Fitting a minibinder to a CdiI C-terminal domain

The site on this target, a CdiI C-terminal domain-containing protein from Enterobacterales, poses a problem of mixed chemistry. Aromatic rings and a methionine lie among acidic side chains, asparagines and exposed backbone. A binder has to cover greasy surface while offering partners to any polar groups it takes out of water.

The target sequence: MFGIFTENKAIQSAFDEVVLPAKIIIGDFDEGIQIPLTYWRIEQYQKSWFESLKQGLKKGDHSVLAVSMYNPETVNFIFSWVLYYQNTKVIIQNKMIFSGDIKNFSIHDLNECAGEYDAYSDGVKVSEWYTTFDEVNFFLKYLEGKAIY

The starting minibinder, 94 residues long: MRRDEDEVLVILEAYYDRRRREAIITVDVYIGGRLVIRGFRVAPDLDLDELLRIVRGYAIYYGVDEILDLEIEESDDGDDVFITVVLRRRRRRR

Backbone model:
């Protein structure tokens, strides 16, 4: 299974920010995360995920799923999960995107904010996970169902 | 039946080069005592306050409720800053 699935109720974090608890699932891996809602609403995250997956699958390169979005005029980082489409498999990495590095940065074109797949960052092997195109397409369908409503 | 969420431990180490305005950030995330995420990033074009906001962002994202360690050391000339942070989300019921 692959996807990001939210709880129904936002909470206050220990740092006095409103967050929405969610779970990311990548095959046998799962982890609870807290999605900040101080700038984007959850519907904006889900719409962004849908567009990034649709465009990345069509182009065949990658999809950027932002899971921490603050006002880019005052905060220069975005936490994300990036899906790299590598022949017959999907490779997933947890990546931070720096908006200040990106000429003509747009929160509507997040896929343009990631480079090509690399298993290393400055010579350091980073954690990665694997899923299938079928599991990605299932999550895309899940997101499409939410957008209709 | 209720399910517990495992303890999360986030170990963040950052080296900040004040002259280059650049940080090297290593983040290791342990879930249930096992290393599951190793992240490494060169963070360009930031000041120290922006680096500390990144640390806070990790704490919020992982649902941290306890800071076990926070050390900030500067070199004698102030050009190199070393940050070590150990963050914990305690085991809890869902």
């Amino acid at each position: 299974m692959f996807g990001i699935f939210t709880e129904n109720k936002a909470i206050q974090s220990a740092f006095d920010e409103v967050v929405l608890p969610a779970k990311i699932i990548i095959g046998d891996f799962d982890e609870g995360i807290q999605i900040p809602l101080t700038y984007w609403r959850i519907e904006q995250y889900q719409k962004s995920w849908f567009e990034s997956l649709k465009q990345g699958l069509k182009k065949g390169d990658h999809s950027v799923l932002a899971v921490s979005m603050y006002n880019p005029e005052t905060v220069n980082f975005i936490f994300s999960w990036v899906l790299y489409y590598q022949n017959t498999k999907v490779i997933i990495q947890n990546k931070m995107i720096f908006s200040g590095d990106i000429k003509n940065f747009s929160i509507h074109d997040l896929n343009e904010c990631a480079g090509e797949y690399d298993a290393y960052s400055d010579g350091v092997k980073v954690s990665e996970w694997y899923t299938t195109f079928d599991e990605v397409n299932f999550f895309l369908k899940y997101l499409e169902g939410k957008a209709i409503y | 039946m209720r399910r517990d969420e495992d303890e999360v431990l986030v170990i963040l180490e950052a080296y900040y080069d004040r002259r280059r305005r650049e940080a090297i950030i290593t983040v290791d995330v342990y879930i249930g005592g096992r290393l599951v995420i190793r992240g490494f990033r060169v963070a360009p074009d930031l000041d120290l306050d922006e680096l500390l906001r990144i640390v806070r962002g990790y704490a919020i994202y992982y649902g941290v409720d306890e800071i076990l360690d926070l050390e900030i050391e500067e070199s004698d000339d102030g050009d190199d800053v070393f940050i070590t942070v150990v963050l914990r989300r305690r085991r809890r019921r869902r």

All structures and binding outcomes here are computed predictions, with no experiment behind them. Each variant is made from, and compared with, the best design so far, called the template. Mutations always refer to the binder.

R41K replaces Arg41, on the binder's third strand, which only grazes target Met96 and Ser121. Predicted affinity holds steady, and the template stays. The lysine rests against target Phe98 and forms a salt bridge with Asp101, but the cost of taking those charges out of water may cancel the benefit.

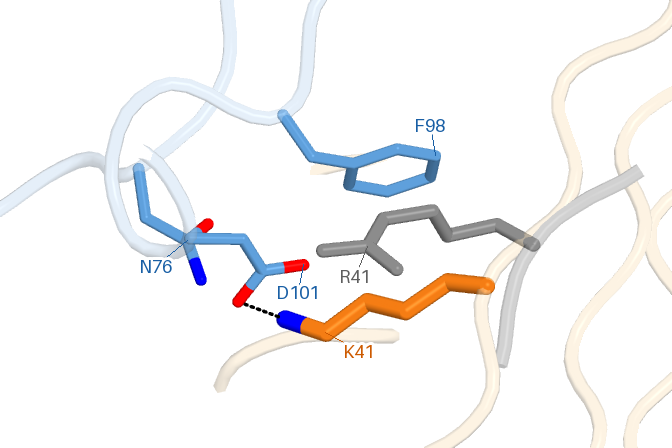
R41K near target Asn76, Phe98 and Asp101, with the old binder overlaid on the new pose, the old side chain gray, the new one orange and target residues blue. Each close-up shows one of several predicted models, with close polar atoms joined by dashes; the text counts only contacts that most of the models share.

Y61S changes a tyrosine in the binder's helix that nestles against target Ile33, Val67 and Phe79, hydrogen bonds to Trp81 and pairs its backbone with that of Gln34. Predicted affinity falls. Serine keeps the backbone bond and the Phe79 contact, but seems too short to reach the ring's other partners.

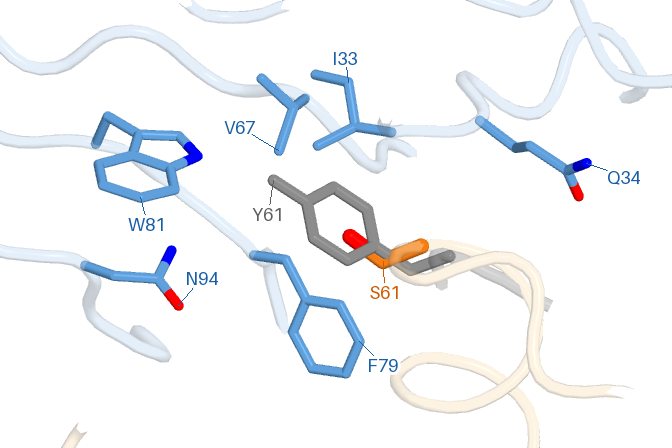
Y61S among target Ile33, Gln34, Val67, Phe79 and Trp81.

Y62F removes the hydroxyl from the next helix residue, which lightly touches target Asn94. This lowers predicted affinity. Phenylalanine finds no lasting contact, so the hydroxyl may be useful near the asparagine, though the original contact is too faint to be sure.

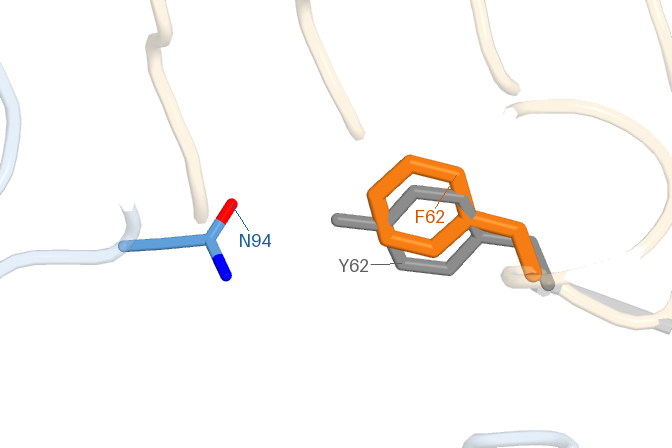
Y62F beside target Asn94.

Y58R and R92K come together. Binder Tyr58, in the helix, lies against target Phe79 and Met96, while Arg92, in the binder's tail, brushes target Gln34. Predicted affinity drops. Arg58 keeps Phe79 and hydrogen bonds to target Asn94 but leaves Met96, and Lys92 has no steady partner. Poorer hydrophobic packing is a plausible cause, although the mutations cannot be separated.

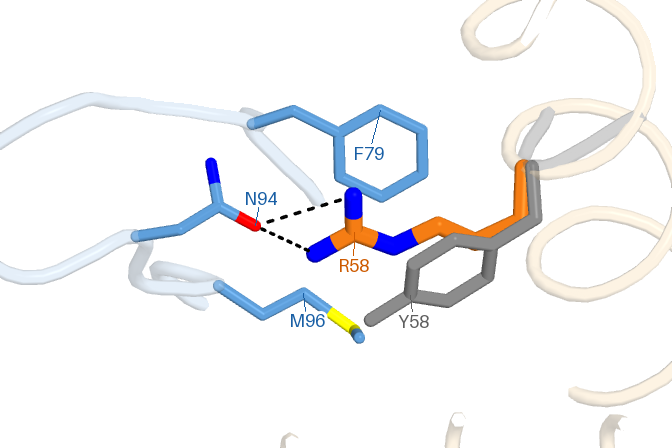
Y58R with target Phe79, Asn94 and Met96.

L46K puts a charge on a binder loop where leucine skims target Asn76. The variant falls below the template in predicted affinity. Lysine makes no stable contact, the binder shifts, and its Pro44 leaves target Phe98. The leucine may help position the loop.

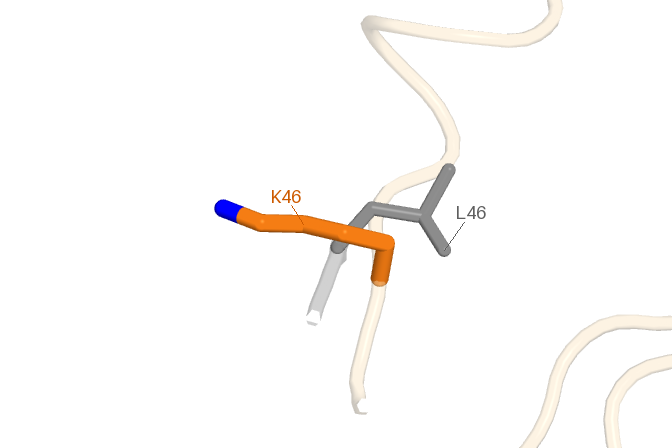
L46K, with the old binder overlaid on the new pose and no target residue near enough to draw.

Y61V returns to the tyrosine that touches target Ile33, Val67, Phe79 and Trp81. Predicted affinity declines. Valine retains Ile33, Phe79 and the backbone bond to target Gln34, but misses Val67 and Trp81. As with serine, a shorter reach is the likely problem.

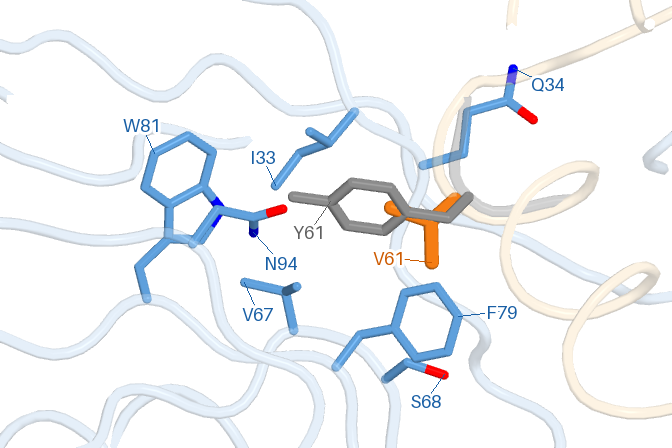
Y61V among target Ile33, Gln34, Val67, Phe79 and Trp81.

I54S alters a helix isoleucine seated on target Phe77, Met96 and Phe98. The result is a fall in predicted affinity. Serine still meets Phe77 and Met96 but loses Phe98, and a small polar group is probably poor cover for such an oily patch.

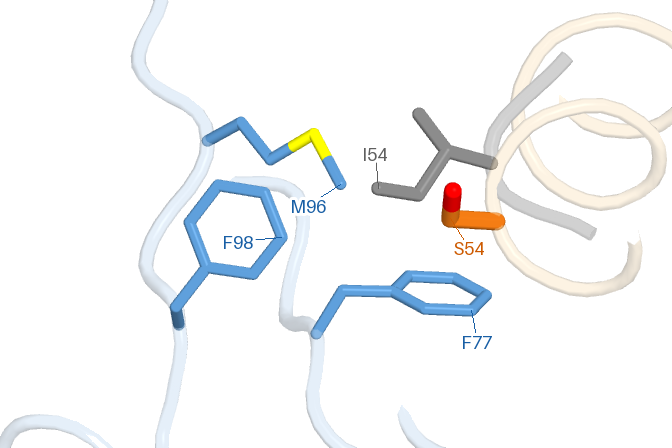
I54S against target Phe77, Met96 and Phe98.

I31Y enlarges a residue on the binder's second strand that leans on target Glu31. Predicted affinity is about the same. The tyrosine hydrogen bonds to that glutamate, apparently an even trade for the packing it replaces.

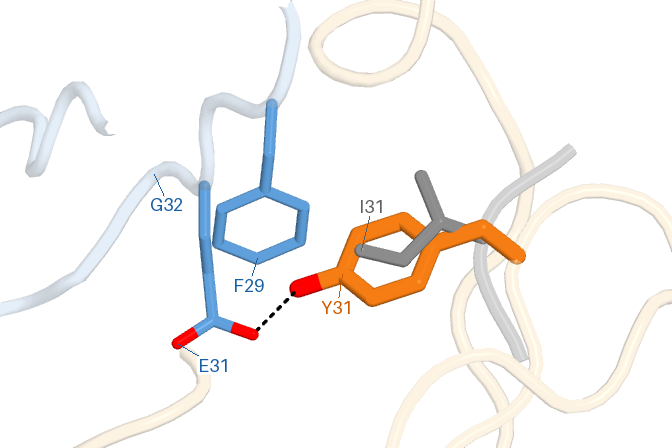
I31Y near target Phe29, Glu31 and Gly32.

I37H is paired with G63T. Binder Ile37, on the third strand, contacts target Trp129, and binder Gly63, in a loop, just reaches target Gln34. Little changes in predicted affinity. Histidine keeps Trp129, adds packing against target Glu31 and Asn94, and hydrogen bonds to Glu31, while threonine stays peripheral. The contacts do not explain the lack of gain.

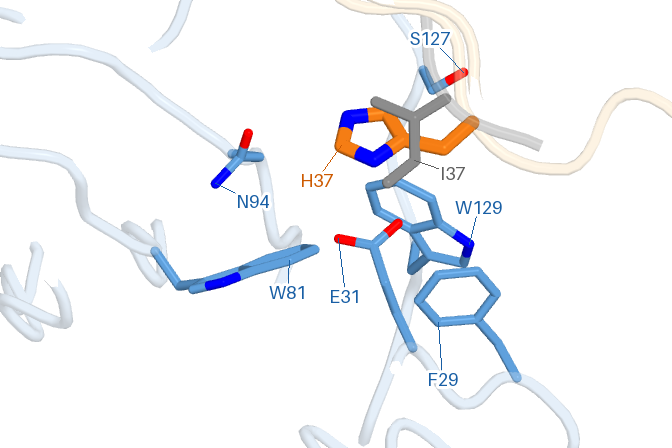
I37H with target Glu31, Asn94 and Trp129.

R38A trims a third-strand arginine whose backbone hydrogen bonds to target Ser127. Predicted affinity stays level. Alanine makes the same bonds, which suggests that the side chain matters little here.

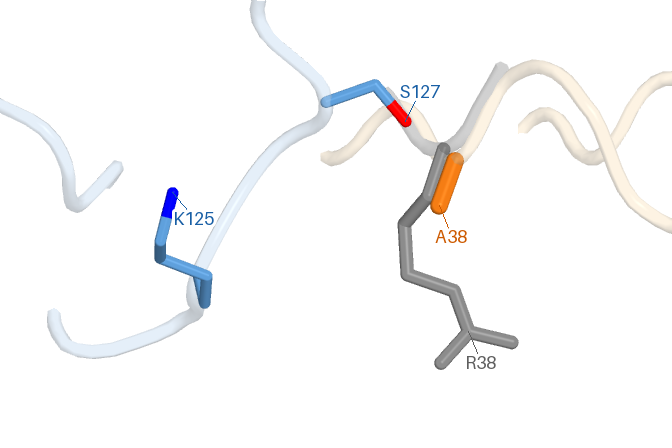
R38A beside target Lys125 and Ser127.

Y58R now comes with A59L, changing the helix tyrosine on target Phe79 and Met96 and the alanine on target Phe15. The pair leaves predicted affinity essentially unchanged. This time Arg58 keeps both packing partners while bonding to target Asn94, and Leu59 stays on Phe15. The retained packing or the larger leucine may offset the loss of the ring. The starting design remains the template.

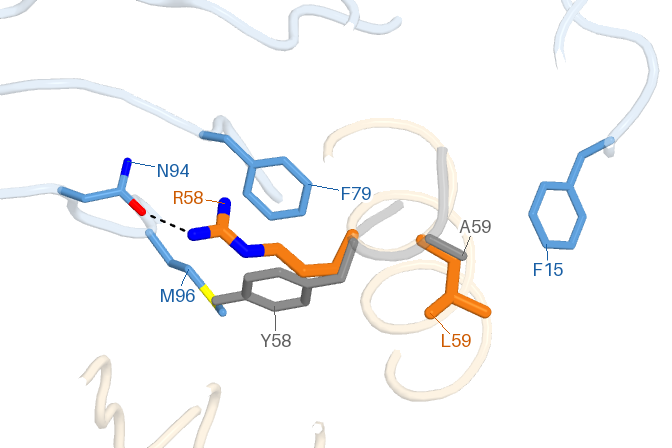
Y58R and A59L with target Phe15, Phe79, Asn94 and Met96.

R38K and F40L both sit on the third strand, where Arg38 bonds through its backbone to target Ser127 and Phe40 lies against target Ser121, Asp122 and Val124. Predicted affinity rises, and both mutations enter the template. Lys38 preserves the backbone bonds. Leu40 leaves Asp122, keeps the other packing and adds a backbone hydrogen bond to Ser121, while binder Arg41 gains a bond to target Asn94. A smaller side chain may let the strand settle against this target loop, but neither mutation is tested alone.

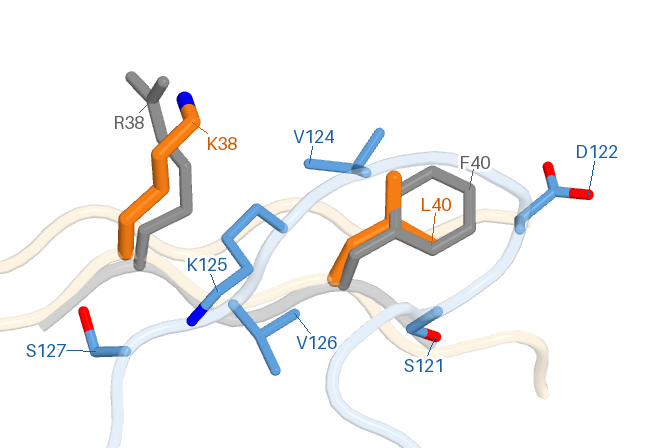
R38K and F40L along target Ser121, Asp122, Val124 and Ser127.

I60H and R94Y change a helix isoleucine resting on target Phe15 and Glu17, and the binder's terminal arginine, which grazes target Glu7. Predicted affinity falls sharply. His60 keeps the packing and hydrogen bonds to Glu17, but binder Arg56 loses its salt bridge to that glutamate and its bond to the Phe15 backbone. Tyr94 has no regular partner. Histidine may be displacing Arg56, though the tail mutation could contribute.

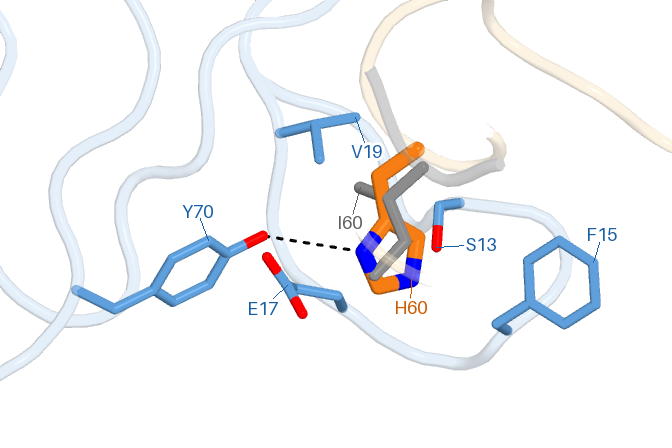
I60H near target Phe15, Glu17, Val19 and Tyr70.

Y58R is next combined with G63L, replacing the tyrosine on target Phe79 and Met96 and the loop glycine near target Gln34. There is a large drop in predicted affinity. The binder cannot be placed reliably, so no new contacts can be read. Perhaps leucine strains a loop that suits glycine just as the helix loses an aromatic anchor.

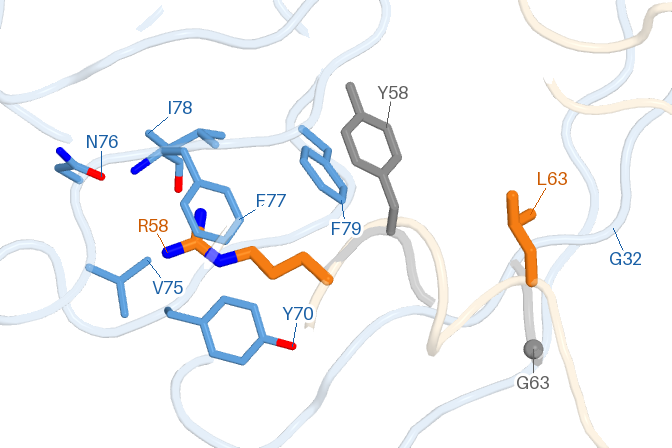
Y58R and G63L overlaid on the template's pose, with target Tyr70, Phe77 and Phe79 among the residues drawn.

R41H replaces the third-strand arginine, which in the current template hydrogen bonds to target Asn94. Predicted affinity rises, and His41 is carried forward. Its ring lies against target Phe98 and Asp101 and hydrogen bonds to Asn76 and Asp101. The binder also shifts: its Leu35 takes over the backbone bonds to target Ser127 from Lys38, its Val27 reaches target Met96, and its Ile37 leaves target Trp129. A compact polar ring seems well suited to a spot where aromatic and polar groups meet.

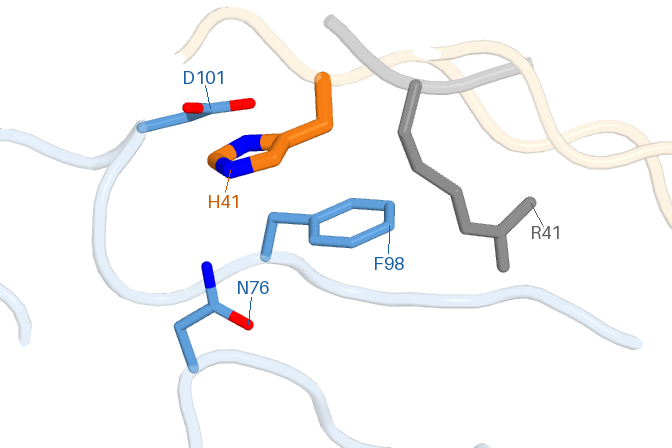
R41H with target Asn76, Phe98 and Asp101, the old binder overlaid on the new pose.

H41K and A59L change that histidine, which contacts target Asn76, Phe98 and Asp101, and the helix alanine on target Phe15. Predicted affinity goes down. Lys41 lies against target Lys95 and Met96 instead, and the binder shifts so that its Lys38 again pairs with target Ser127. Leu59 stays on Phe15. Losing the histidine's contacts is the likelier cause, although the pair leaves that unproven.

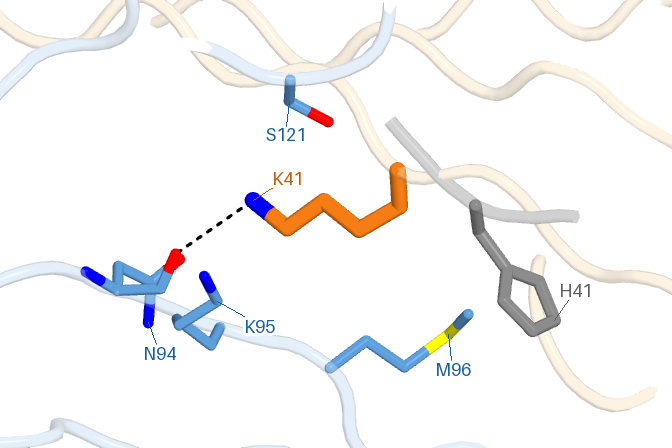
H41K near target Asn94, Lys95 and Met96, the old binder overlaid on the new pose.

H41A removes the ring from between target Asn76, Phe98 and Asp101, with no accompanying mutation. Predicted affinity falls steeply. Alanine makes only glancing contact with Phe98 and the hydrogen bonds vanish, supporting the idea that histidine anchors this pose.

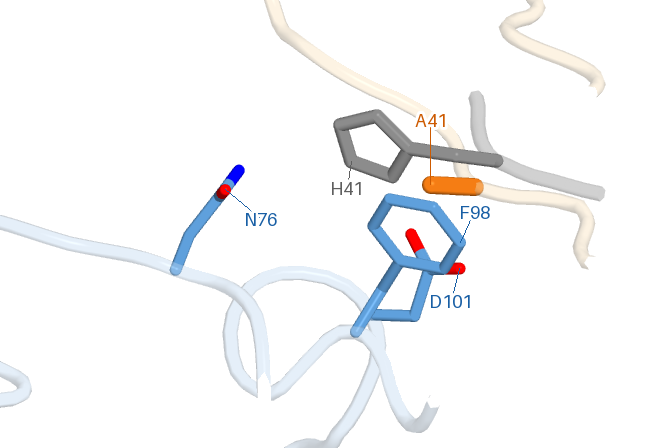
H41A with target Asn76, Phe98 and Asp101.

K38S shortens the third-strand lysine, which now rests against target Ser121. Predicted affinity hardly moves, and the template is kept. Serine hydrogen bonds to Ser121 in place of the packing, again suggesting a tolerant position.

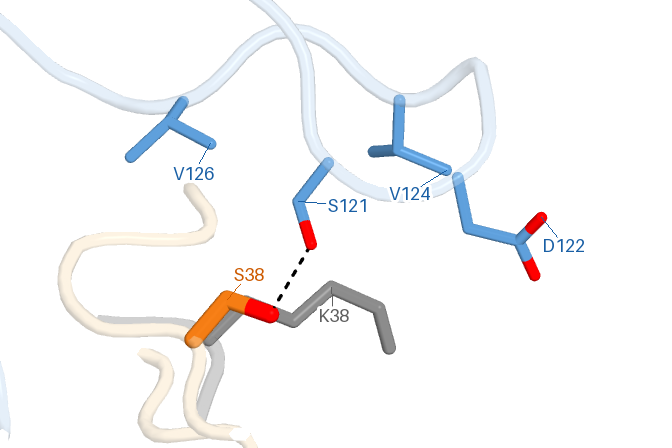
K38S near target Ser121, Asp122, Val124 and Val126.

The best design overall carries R38K, F40L and R41H. Its predicted affinity is far above that of the start, and its interface is modelled with confidence.

Its sequence: MRRDEDEVLVILEAYYDRRRREAIITVDVYIGGRLVIKGLHVAPDLDLDELLRIVRGYAIYYGVDEILDLEIEESDDGDDVFITVVLRRRRRRR

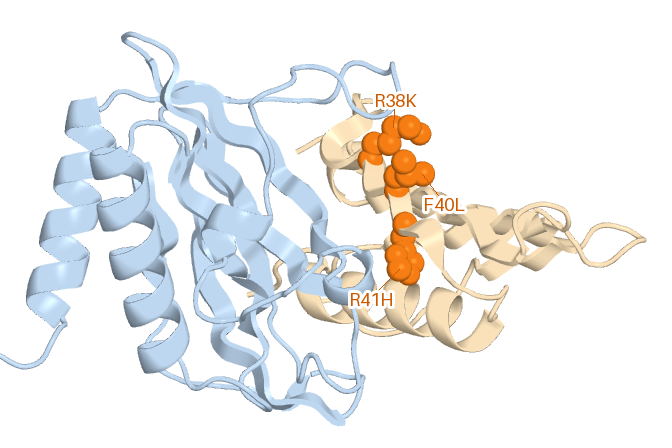
The final complex, with the target pale blue, the binder pale orange and the side chains changed by R38K, F40L and R41H as orange spheres.

The predictions favor a binder whose helix covers the target's hydrophobic residues with large side chains. Binder Ile54 suits target Phe77, Met96 and Phe98, and binder Tyr61 spans target Ile33, Val67 and Phe79 while bonding to Trp81. Tyrosine is also preferred to phenylalanine at binder position 62, and is the safer choice at 58, where arginine is tolerated in only one pairing. Binder Arg56 and Ile60 appear worth keeping together against target Phe15 and Glu17.

Along the binder's third strand, they favor backbone pairing with target Ser127 and a histidine at position 41 that combines packing on target Phe98 with hydrogen bonds to Asn76 and Asp101. Binder position 38 accepts varied side chains, and leucine at 40 is favored at least alongside Lys38. The changes to avoid in the binder are shrinking positions 41, 54 or 61, putting lysine at 46, and the pairs I60H with R94Y and Y58R with G63L. An extra hydrogen bond or salt bridge is, by itself, an unreliable sign of higher predicted affinity.